Reshaping a minibinder against an EthD domain protein

The target was an EthD domain-containing protein from leotiomyceta, possibly a single domain of it: MGEPANLPYIRVQLCIKKKDEVSDKFFHDYWKGNHVKLALENKKFVDKVIRYNQFHTSPSLKAQAGEFKIPVPEYDGIAEVWVKDIETWKEIATDPDFIATIAPDEDNFIKAPIHIMLGYDNTVIGDAVKNKL

The starting design was a 74-residue minibinder: SKEEVKRLKELQKTAHLIIRFSPVPSEENRLKASKLLVKVVRKQQKREAEGSDDEEELAELFEDMSIIFTLLLN

In silico complex, binder last:
Amino acid sequence: MGEPANLPYIRVQLCIKKKDEVSDKFFHDYWKGNHVKLALENKKFVDKVIRYNQFHTSPSLKAQAGEFKIPVPEYDGIAEVWVKDIETWKEIATDPDFIATIAPDEDNFIKAPIHIMLGYDNTVIGDAVKNKL
Amino acid sequence: SKEEVKRLKELQKTAHLIIRFSPVPSEENRLKASKLLVKVVRKQQKREAEGSDDEEELAELFEDMSIIFTLLLN
């Protein structure tokens, strides 16, 4: 296979768009606040996630890209989780507590479907993510 | 039975992934399915916490899963 052996983790990116009916401010605030709180209350998530990061797109940065005619994808954010392997992500994402709490909370601010990317980091400049779990 | 509970949980996992990631369901049906799925998952969690093996209740959960998948395919 073309995949490296003995990887310390994988990176999962969930590319999301806000619901049409909510404001940009509500989307970003809700995601940083209420939704994060639910994730941090989930024991399996906290125990098995190596790193959780939220990438919030910026209308100001998009406008600056437009000044140089650089097209940007229309996501409002990317939720990023680093986990040991795909089976760990599946275990978190299909856990009954996750299905009953975290996932349905997405109905409050996210326009489904969510687009997913799965891959591996190759850190060239800066500090690499470390699996301390 | 243990085999039936395992099958129910697999159905719940499948429905969950379709709700989040599939482009096929309408927004209305996705929301309806999501709400019903939460109800089914929470009821099964309660049954497990109480040690329940009520077969009529389990059959009702399978019927609810059938409704969920009908919503997600249409």
């Amino acid at each position: 296979m073309g995949e490296p052996a003995n990887l310390p983790y994988i990176r999962v990116q969930l590319c999301i768009k806000k619901k049409d009916e909510v404001s940009d401010k509500f989307f970003h605030d809700y995601w940083k606040g209420n939704h994060v709180k639910l994730a941090l209350e989930n024991k399996k998530f906290v125990d098995k996630v190596i790193r959780y990061n939220q990438f919030h797109t910026s209308p100001s940065l998009k406008a600056q890209a437009g000044e140089f005619k650089i097209p940007v994808p229309e996501y409002d954010g990317i939720a990023e989780v680093w986990v040991k392997d795909i089976e760990t992500w599946k275990e978190i994402a299909t856990d009954p507590d996750f299905i009953a709490t975290i996932a349905p909370d997405e109905d409050n601010f996210i326009k489904a479907p969510i687009h997913i990317m799965l891959g591996y980091d190759n850190t060239v400049i800066g500090d690499a993510v470390k699996n301390k779990l | 039975s243990k085999e039936e509970v395992k099958r129910l949980k697999e159905l719940q996992k499948t429905a969950h992934l379709i709700i989040r990631f599939s482009p096929v369901p309408s927004e209305e049906n996705r929301l309806k399915a999501s709400k019903l799925l939460v109800k089914v998952v929470r009821k099964q969690q309660k049954r497990e916490a109480e040690g329940s093996d009520d077969e009529e209740e389990l059959a009702e959960l399978f019927e609810d899963m059938s409704i969920i998948f009908t919503l997600l395919l249409n």

The site lay along a largely helical stretch of the target from Trp89 to Asp107, together with Leu14 and the region around Ile114. The binder's first helix met a hydrophobic patch and the acidic Glu106, while its second ran from the target's Asp107 toward Pro96 and Asp97. All structures and outcomes here were computed, and none was confirmed by experiment. Each design was built on the baseline, meaning the best design so far, and every change was to the binder.

1. Phe21Ile came with Arg30Lys. Phe21, in the first helix, had nestled against the target's Leu14, Trp89 and Ile114, and Arg30, in the second, against its Ala112. The modelled interface deteriorated sharply, and the binder could not be placed reliably. Isoleucine may have covered the hydrophobic patch less well than a ring, though either change could have been responsible.

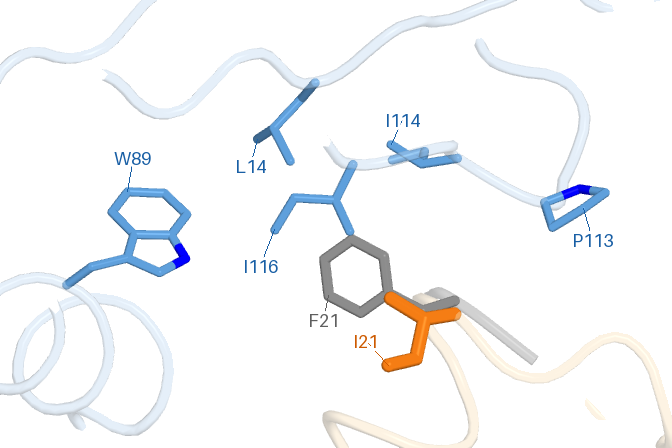
Phe21Ile, with the old side chain in gray, the new one in orange, and target residues including Leu14, Trp89 and Ile114 in blue. The close-ups each come from a single predicted structure, whose polar contacts are dashed; the text follows the consensus of the predictions, so the two can differ.

2. Lys13Phe and Arg20Leu both altered the first helix. Lys13 had touched the target's Thr94, while Arg20 lay against its Phe98, formed a salt bridge with Glu106 and shared a backbone hydrogen bond with Ile114. Together they made the modelled interface deteriorate. Phe13 reached the target's Lys90, Ala93 and Thr94, but Leu20 kept only the backbone bond. Losing the charge pair plausibly outweighed the added packing.

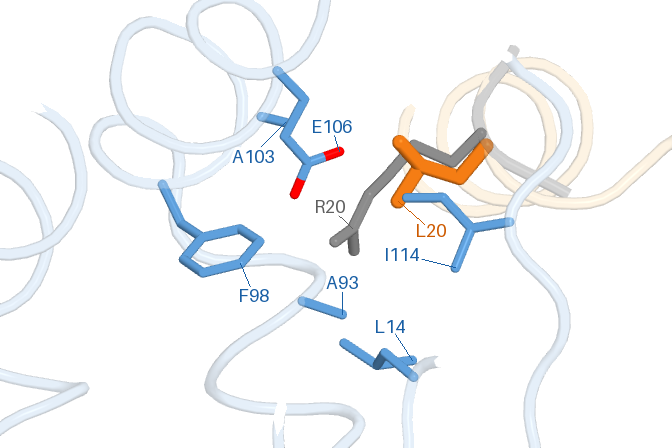
Arg20Leu beside the target's Phe98, Glu106 and Ile114.

3. Lys13Glu reversed the charge next to the target's Thr94, and Phe21Val shrank the side chain on its hydrophobic patch. A steep deterioration followed, leaving no dependable model of the interface. Valine was perhaps too short to span the patch, but this design alone could not separate the two changes.

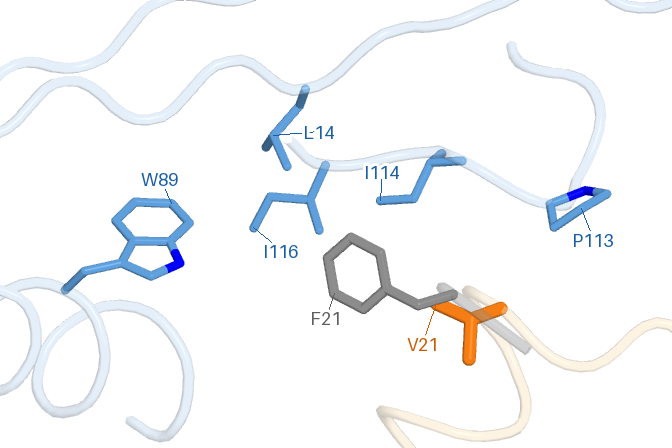
Phe21Val among the target's Leu14, Trp89, Ile114 and Ile116.

4. His16Lys replaced a first-helix residue that had hydrogen-bonded to the backbone of the target's Ala93 and leaned on Phe98 and Ile99. The modelled interface deteriorated. Lysine touched the target's Ile99 and Ala103 but gave up Ala93 and Phe98, suggesting that a long, charged chain suited this mostly nonpolar spot poorly.

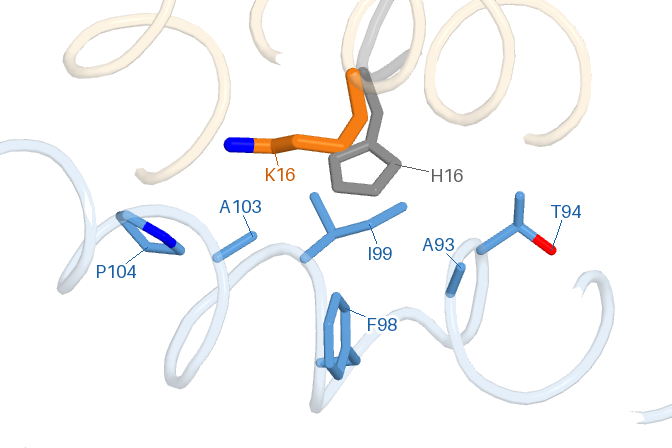
His16Lys near the target's Ala93, Phe98, Ile99 and Ala103.

5. Arg20Phe removed the partner of the target's Glu106, and Gln45His replaced a second-helix residue that had touched its Pro96 and hydrogen-bonded to Asp97. The modelled interface deteriorated so much that its contacts were unreadable. Phenylalanine cannot form a salt bridge, a likely cost, although the histidine may have contributed.

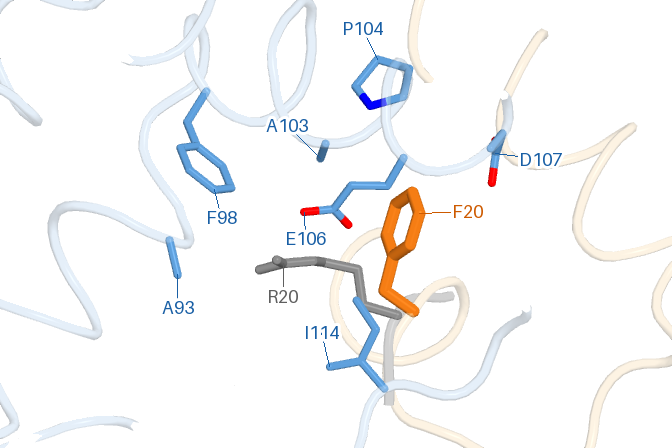
Arg20Phe with the target's Phe98, Glu106 and Ile114.

6. Ser34Tyr put a large ring in the second helix, where serine had hydrogen-bonded to the target's Asp107. In the model, the interface deteriorated. Tyrosine rested on the target's Ala103 and Pro104 and bonded to the Ala103 backbone, but neither it nor the binder's Leu31 held on to Asp107. That acid appeared to matter more than the new contacts.

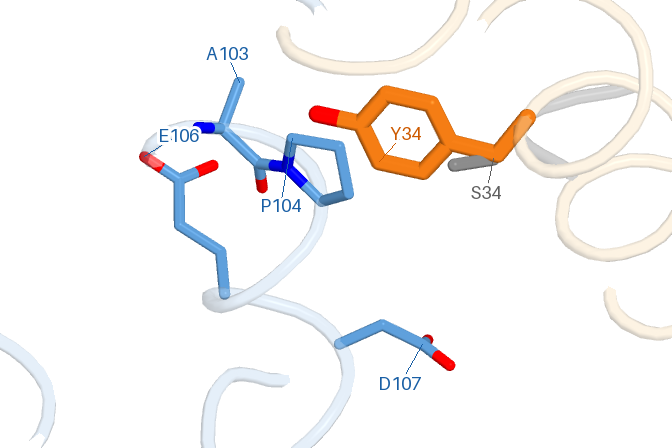
Ser34Tyr alongside the target's Ala103, Pro104 and Asp107.

7. Arg20Leu and Phe21Val were combined, altering the neighbors that had engaged the target's Glu106 and hydrophobic patch. The modelled interface deteriorated severely, with no trustworthy placement. Since Leu20 had still allowed one in design 2, suspicion fell mainly on the missing ring.

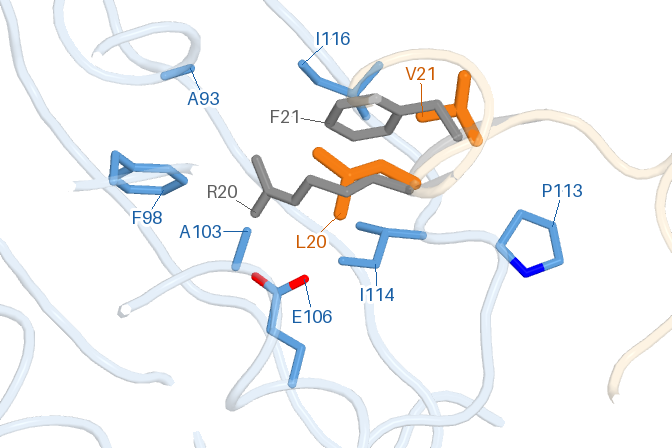
Arg20Leu and Phe21Val laid onto the baseline's pose, near the target's Phe98, Glu106 and Ile114.

8. Arg20Met and Gln45Tyr replaced the residues that had paired with the target's Glu106 and Asp97, respectively. Here too the modelled interface deteriorated greatly, and the binder's position was uncertain. Methionine offers length without charge, so the result fitted a need for the salt bridge, without clearing the tyrosine.

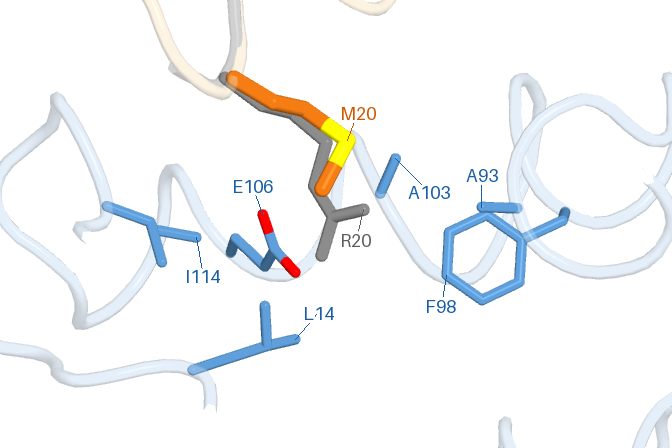
Arg20Met laid onto the baseline's pose, beside the target's Phe98, Glu106 and Ile114.

9. Lys13Glu was made alone, at the position touching the target's Thr94. The modelled interface improved, and this design became the baseline. Glutamate touched the same threonine, so the contacts did not explain the gain. The result did point to Phe21Val as the damaging change in design 3.

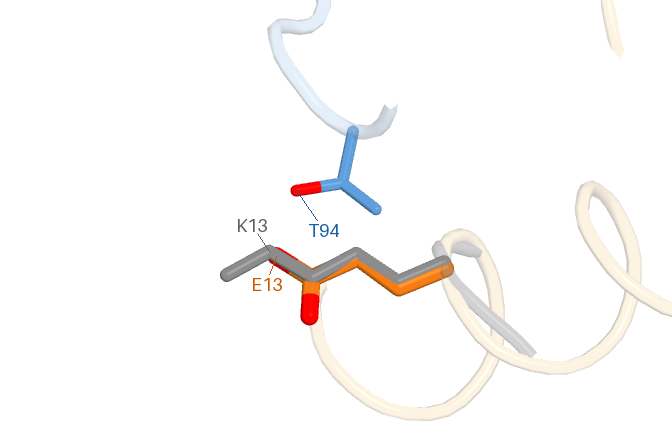
Lys13Glu next to the target's Thr94.

10. Val41Arg introduced a long, charged side chain where the second helix had rested on the target's Pro96. The deterioration in the modelled interface was large. Arginine kept Pro96 and added Ile99, but the binder's Arg42 lost its hydrogen bond to the backbone of the target's Ala100. Extra bulk and charge probably disturbed a close, nonpolar fit.

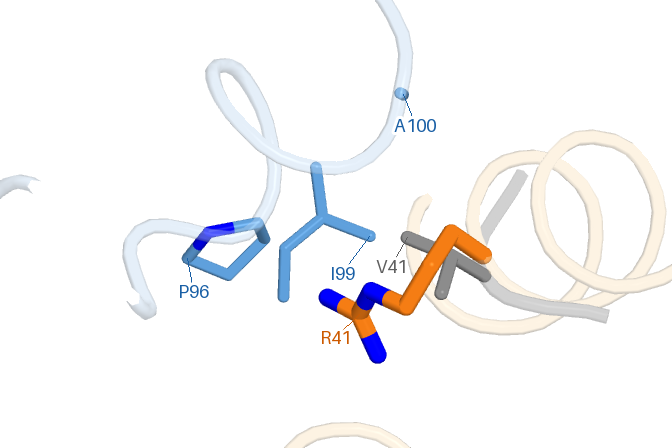
Val41Arg facing the target's Pro96, Ile99 and Ala100.

11. Arg30Gln and Val41Leu changed residues that had touched the target's Ala112 and Pro96, respectively. The modelled interface deteriorated. Gln30 kept Ala112 and bonded to the target's Asp107, while Leu41 left Pro96 for Ile99 and Ala100. The binder's Leu37 and Gln45 also lost packing, hinting that leucine crowded its neighbors, though its effect was not isolated.

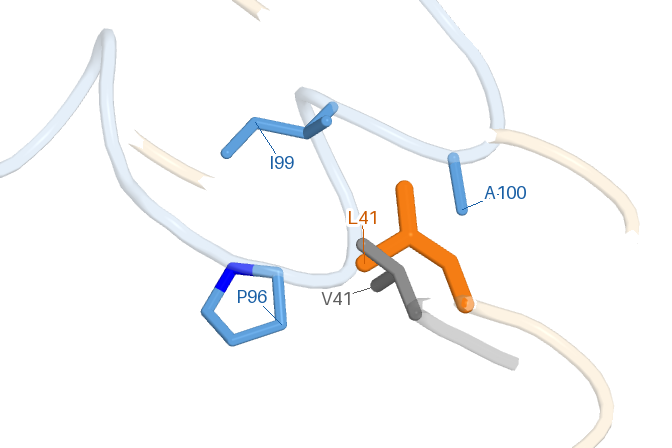
Val41Leu by the target's Pro96, Ile99 and Ala100.

12. His16Tyr and Val38Trp enlarged one residue on each helix. His16 had met the target's Ala93, Phe98 and Ile99, and Val38 its Ala100 and Pro104. With both in place, the modelled interface deteriorated. Tyr16 hydrogen-bonded to the target's Glu106 and Trp38 to Asp107, yet the binder's Arg20, Phe21 and Leu31 each lost a packing contact, even as Arg20 gained others. The big rings may have forced a less favorable arrangement.

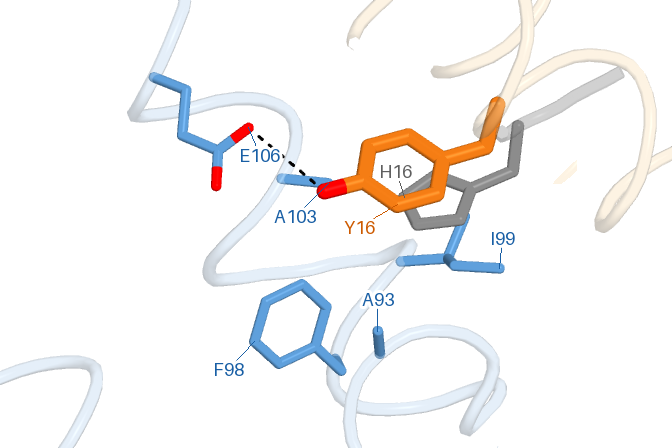
His16Tyr amid the target's Phe98, Ile99, Ala103 and Glu106.

13. Arg30Phe and Ser34Ala replaced the arginine on the target's Ala112 and the serine bonded to its Asp107. The modelled interface deteriorated drastically, and no credible arrangement emerged. Neither new side chain can form a hydrogen bond, which may have left the acid without a polar partner.

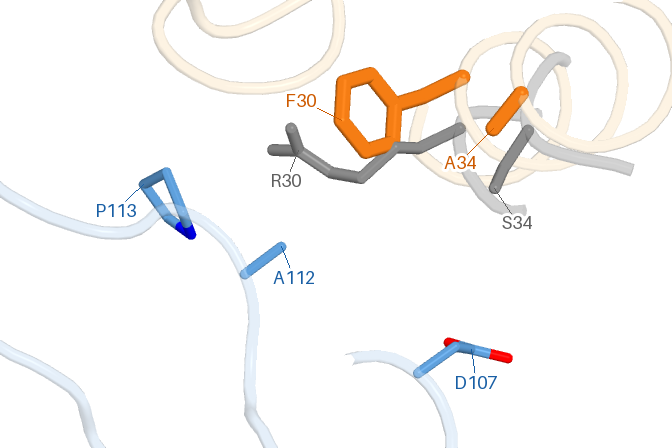
Arg30Phe and Ser34Ala near the target's Asp107, Ala112 and Pro113.

14. Ser22Val altered a loop residue that had only grazed the target's Pro113, and Ser34His altered the partner of its Asp107. This pair improved the modelled interface and joined Glu13 in the baseline. Val22 remained peripheral, whereas His34 kept the Asp107 bond and reached the target's Pro104. The binder's Pro23 settled on Pro113, and its Arg30 and Arg42 gained salt bridges to the target's Asp107 and Asp97, although Phe21 lost some packing. Fuller engagement of the acids may have helped, but neither change could be credited alone.

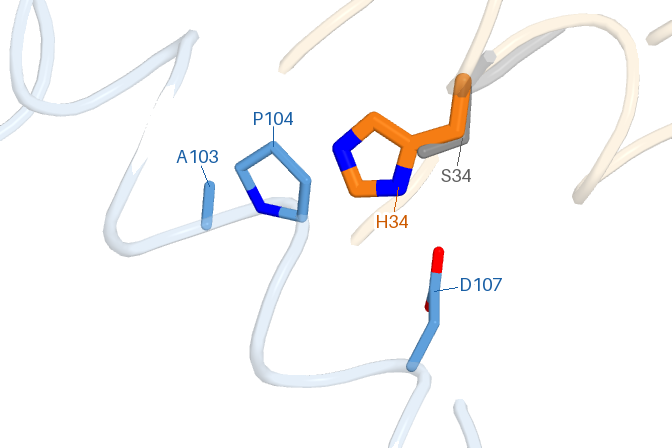
Ser34His with the target's Ala103, Pro104 and Asp107.

15. Val41Ile added a single carbon to the side chain resting on the target's Pro96. Even this made the modelled interface deteriorate. Isoleucine touched Pro96 and Ile99, while the binder's Arg42 lost its hold on the target's Asp97 and Ala100. As with arginine and leucine, the likely trouble was limited room.

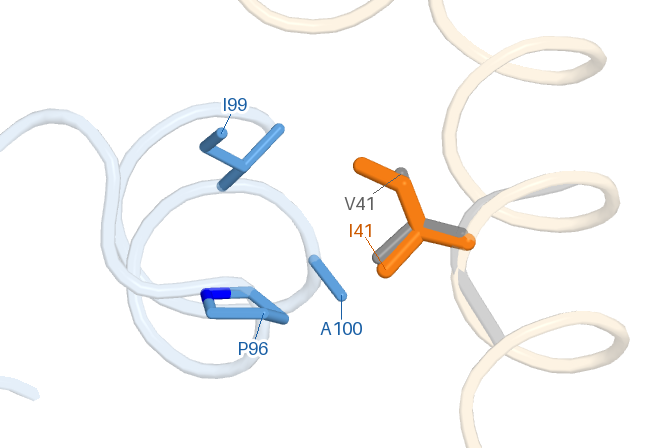
Val41Ile against the target's Pro96, Ile99 and Ala100.

16. His16Ser and His34Arg replaced two histidines, the first contacting the target's Ala93, Phe98 and Ile99, the second its Pro104 and Asp107. The modelled interface improved, and both changes were kept. Arg34 formed salt bridges with the target's Glu106 and Asp107, lay across Ala103 and Pro104, and bonded to the Ala103 backbone. Ser16 touched only Ile99, and the binder's Phe21 regained the target's Trp89. One arginine serving two acids was a plausible source of the gain, though the smaller serine may also have eased the fit.

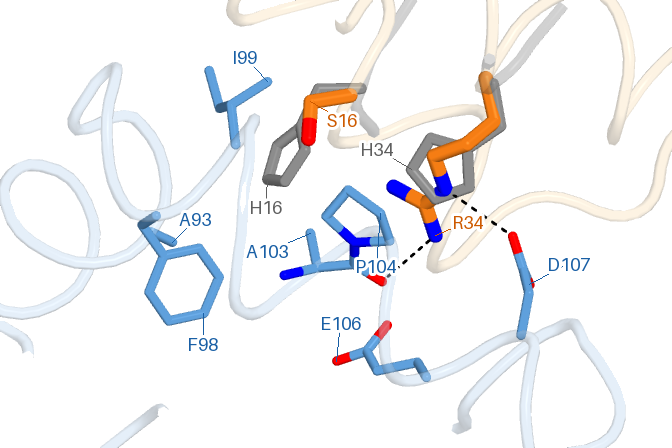
His34Arg and His16Ser with the target's Ile99, Ala103, Pro104, Glu106 and Asp107.

Design 16 was the best overall, carrying Lys13Glu, His16Ser, Ser22Val and Ser34Arg. Its interface was confidently predicted and far improved over the start.

Its sequence was: SKEEVKRLKELQETASLIIRFVPVPSEENRLKARKLLVKVVRKQQKREAEGSDDEEELAELFEDMSIIFTLLLN

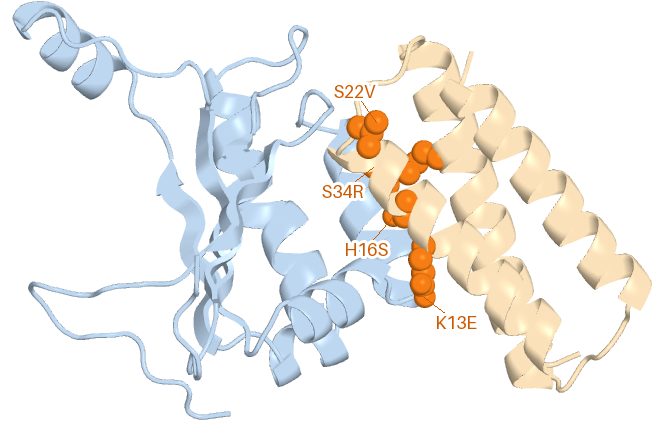
The final complex, with the target in pale blue, the binder in pale orange and side chains that differ from the start as orange spheres.

For this target, the predictions favored a hydrophobic anchor combined with positive charge. The binder's Phe21 supplied an aromatic ring for the target's Leu14, Trp89, Ile114 and Ile116. Arginines at binder positions 20, 30 and 34 engaged the target's Glu106 and Asp107. Farther along, the binder's Leu37, Val38 and Val41 covered nonpolar surface, and its Arg42 and Gln45 met the target's Asp97. Glutamate was preferred to lysine at binder position 13, for no evident reason, and a small serine was accommodated at 16.

The predictions disfavored designs that shrank Phe21, removed the charge at binder position 20 or 30, or left position 34 without a bond to the target's Asp107, although most of that evidence came from paired changes. They also went against longer side chains at binder positions 16, 38 and especially 41, where new contacts came at the expense of existing ones.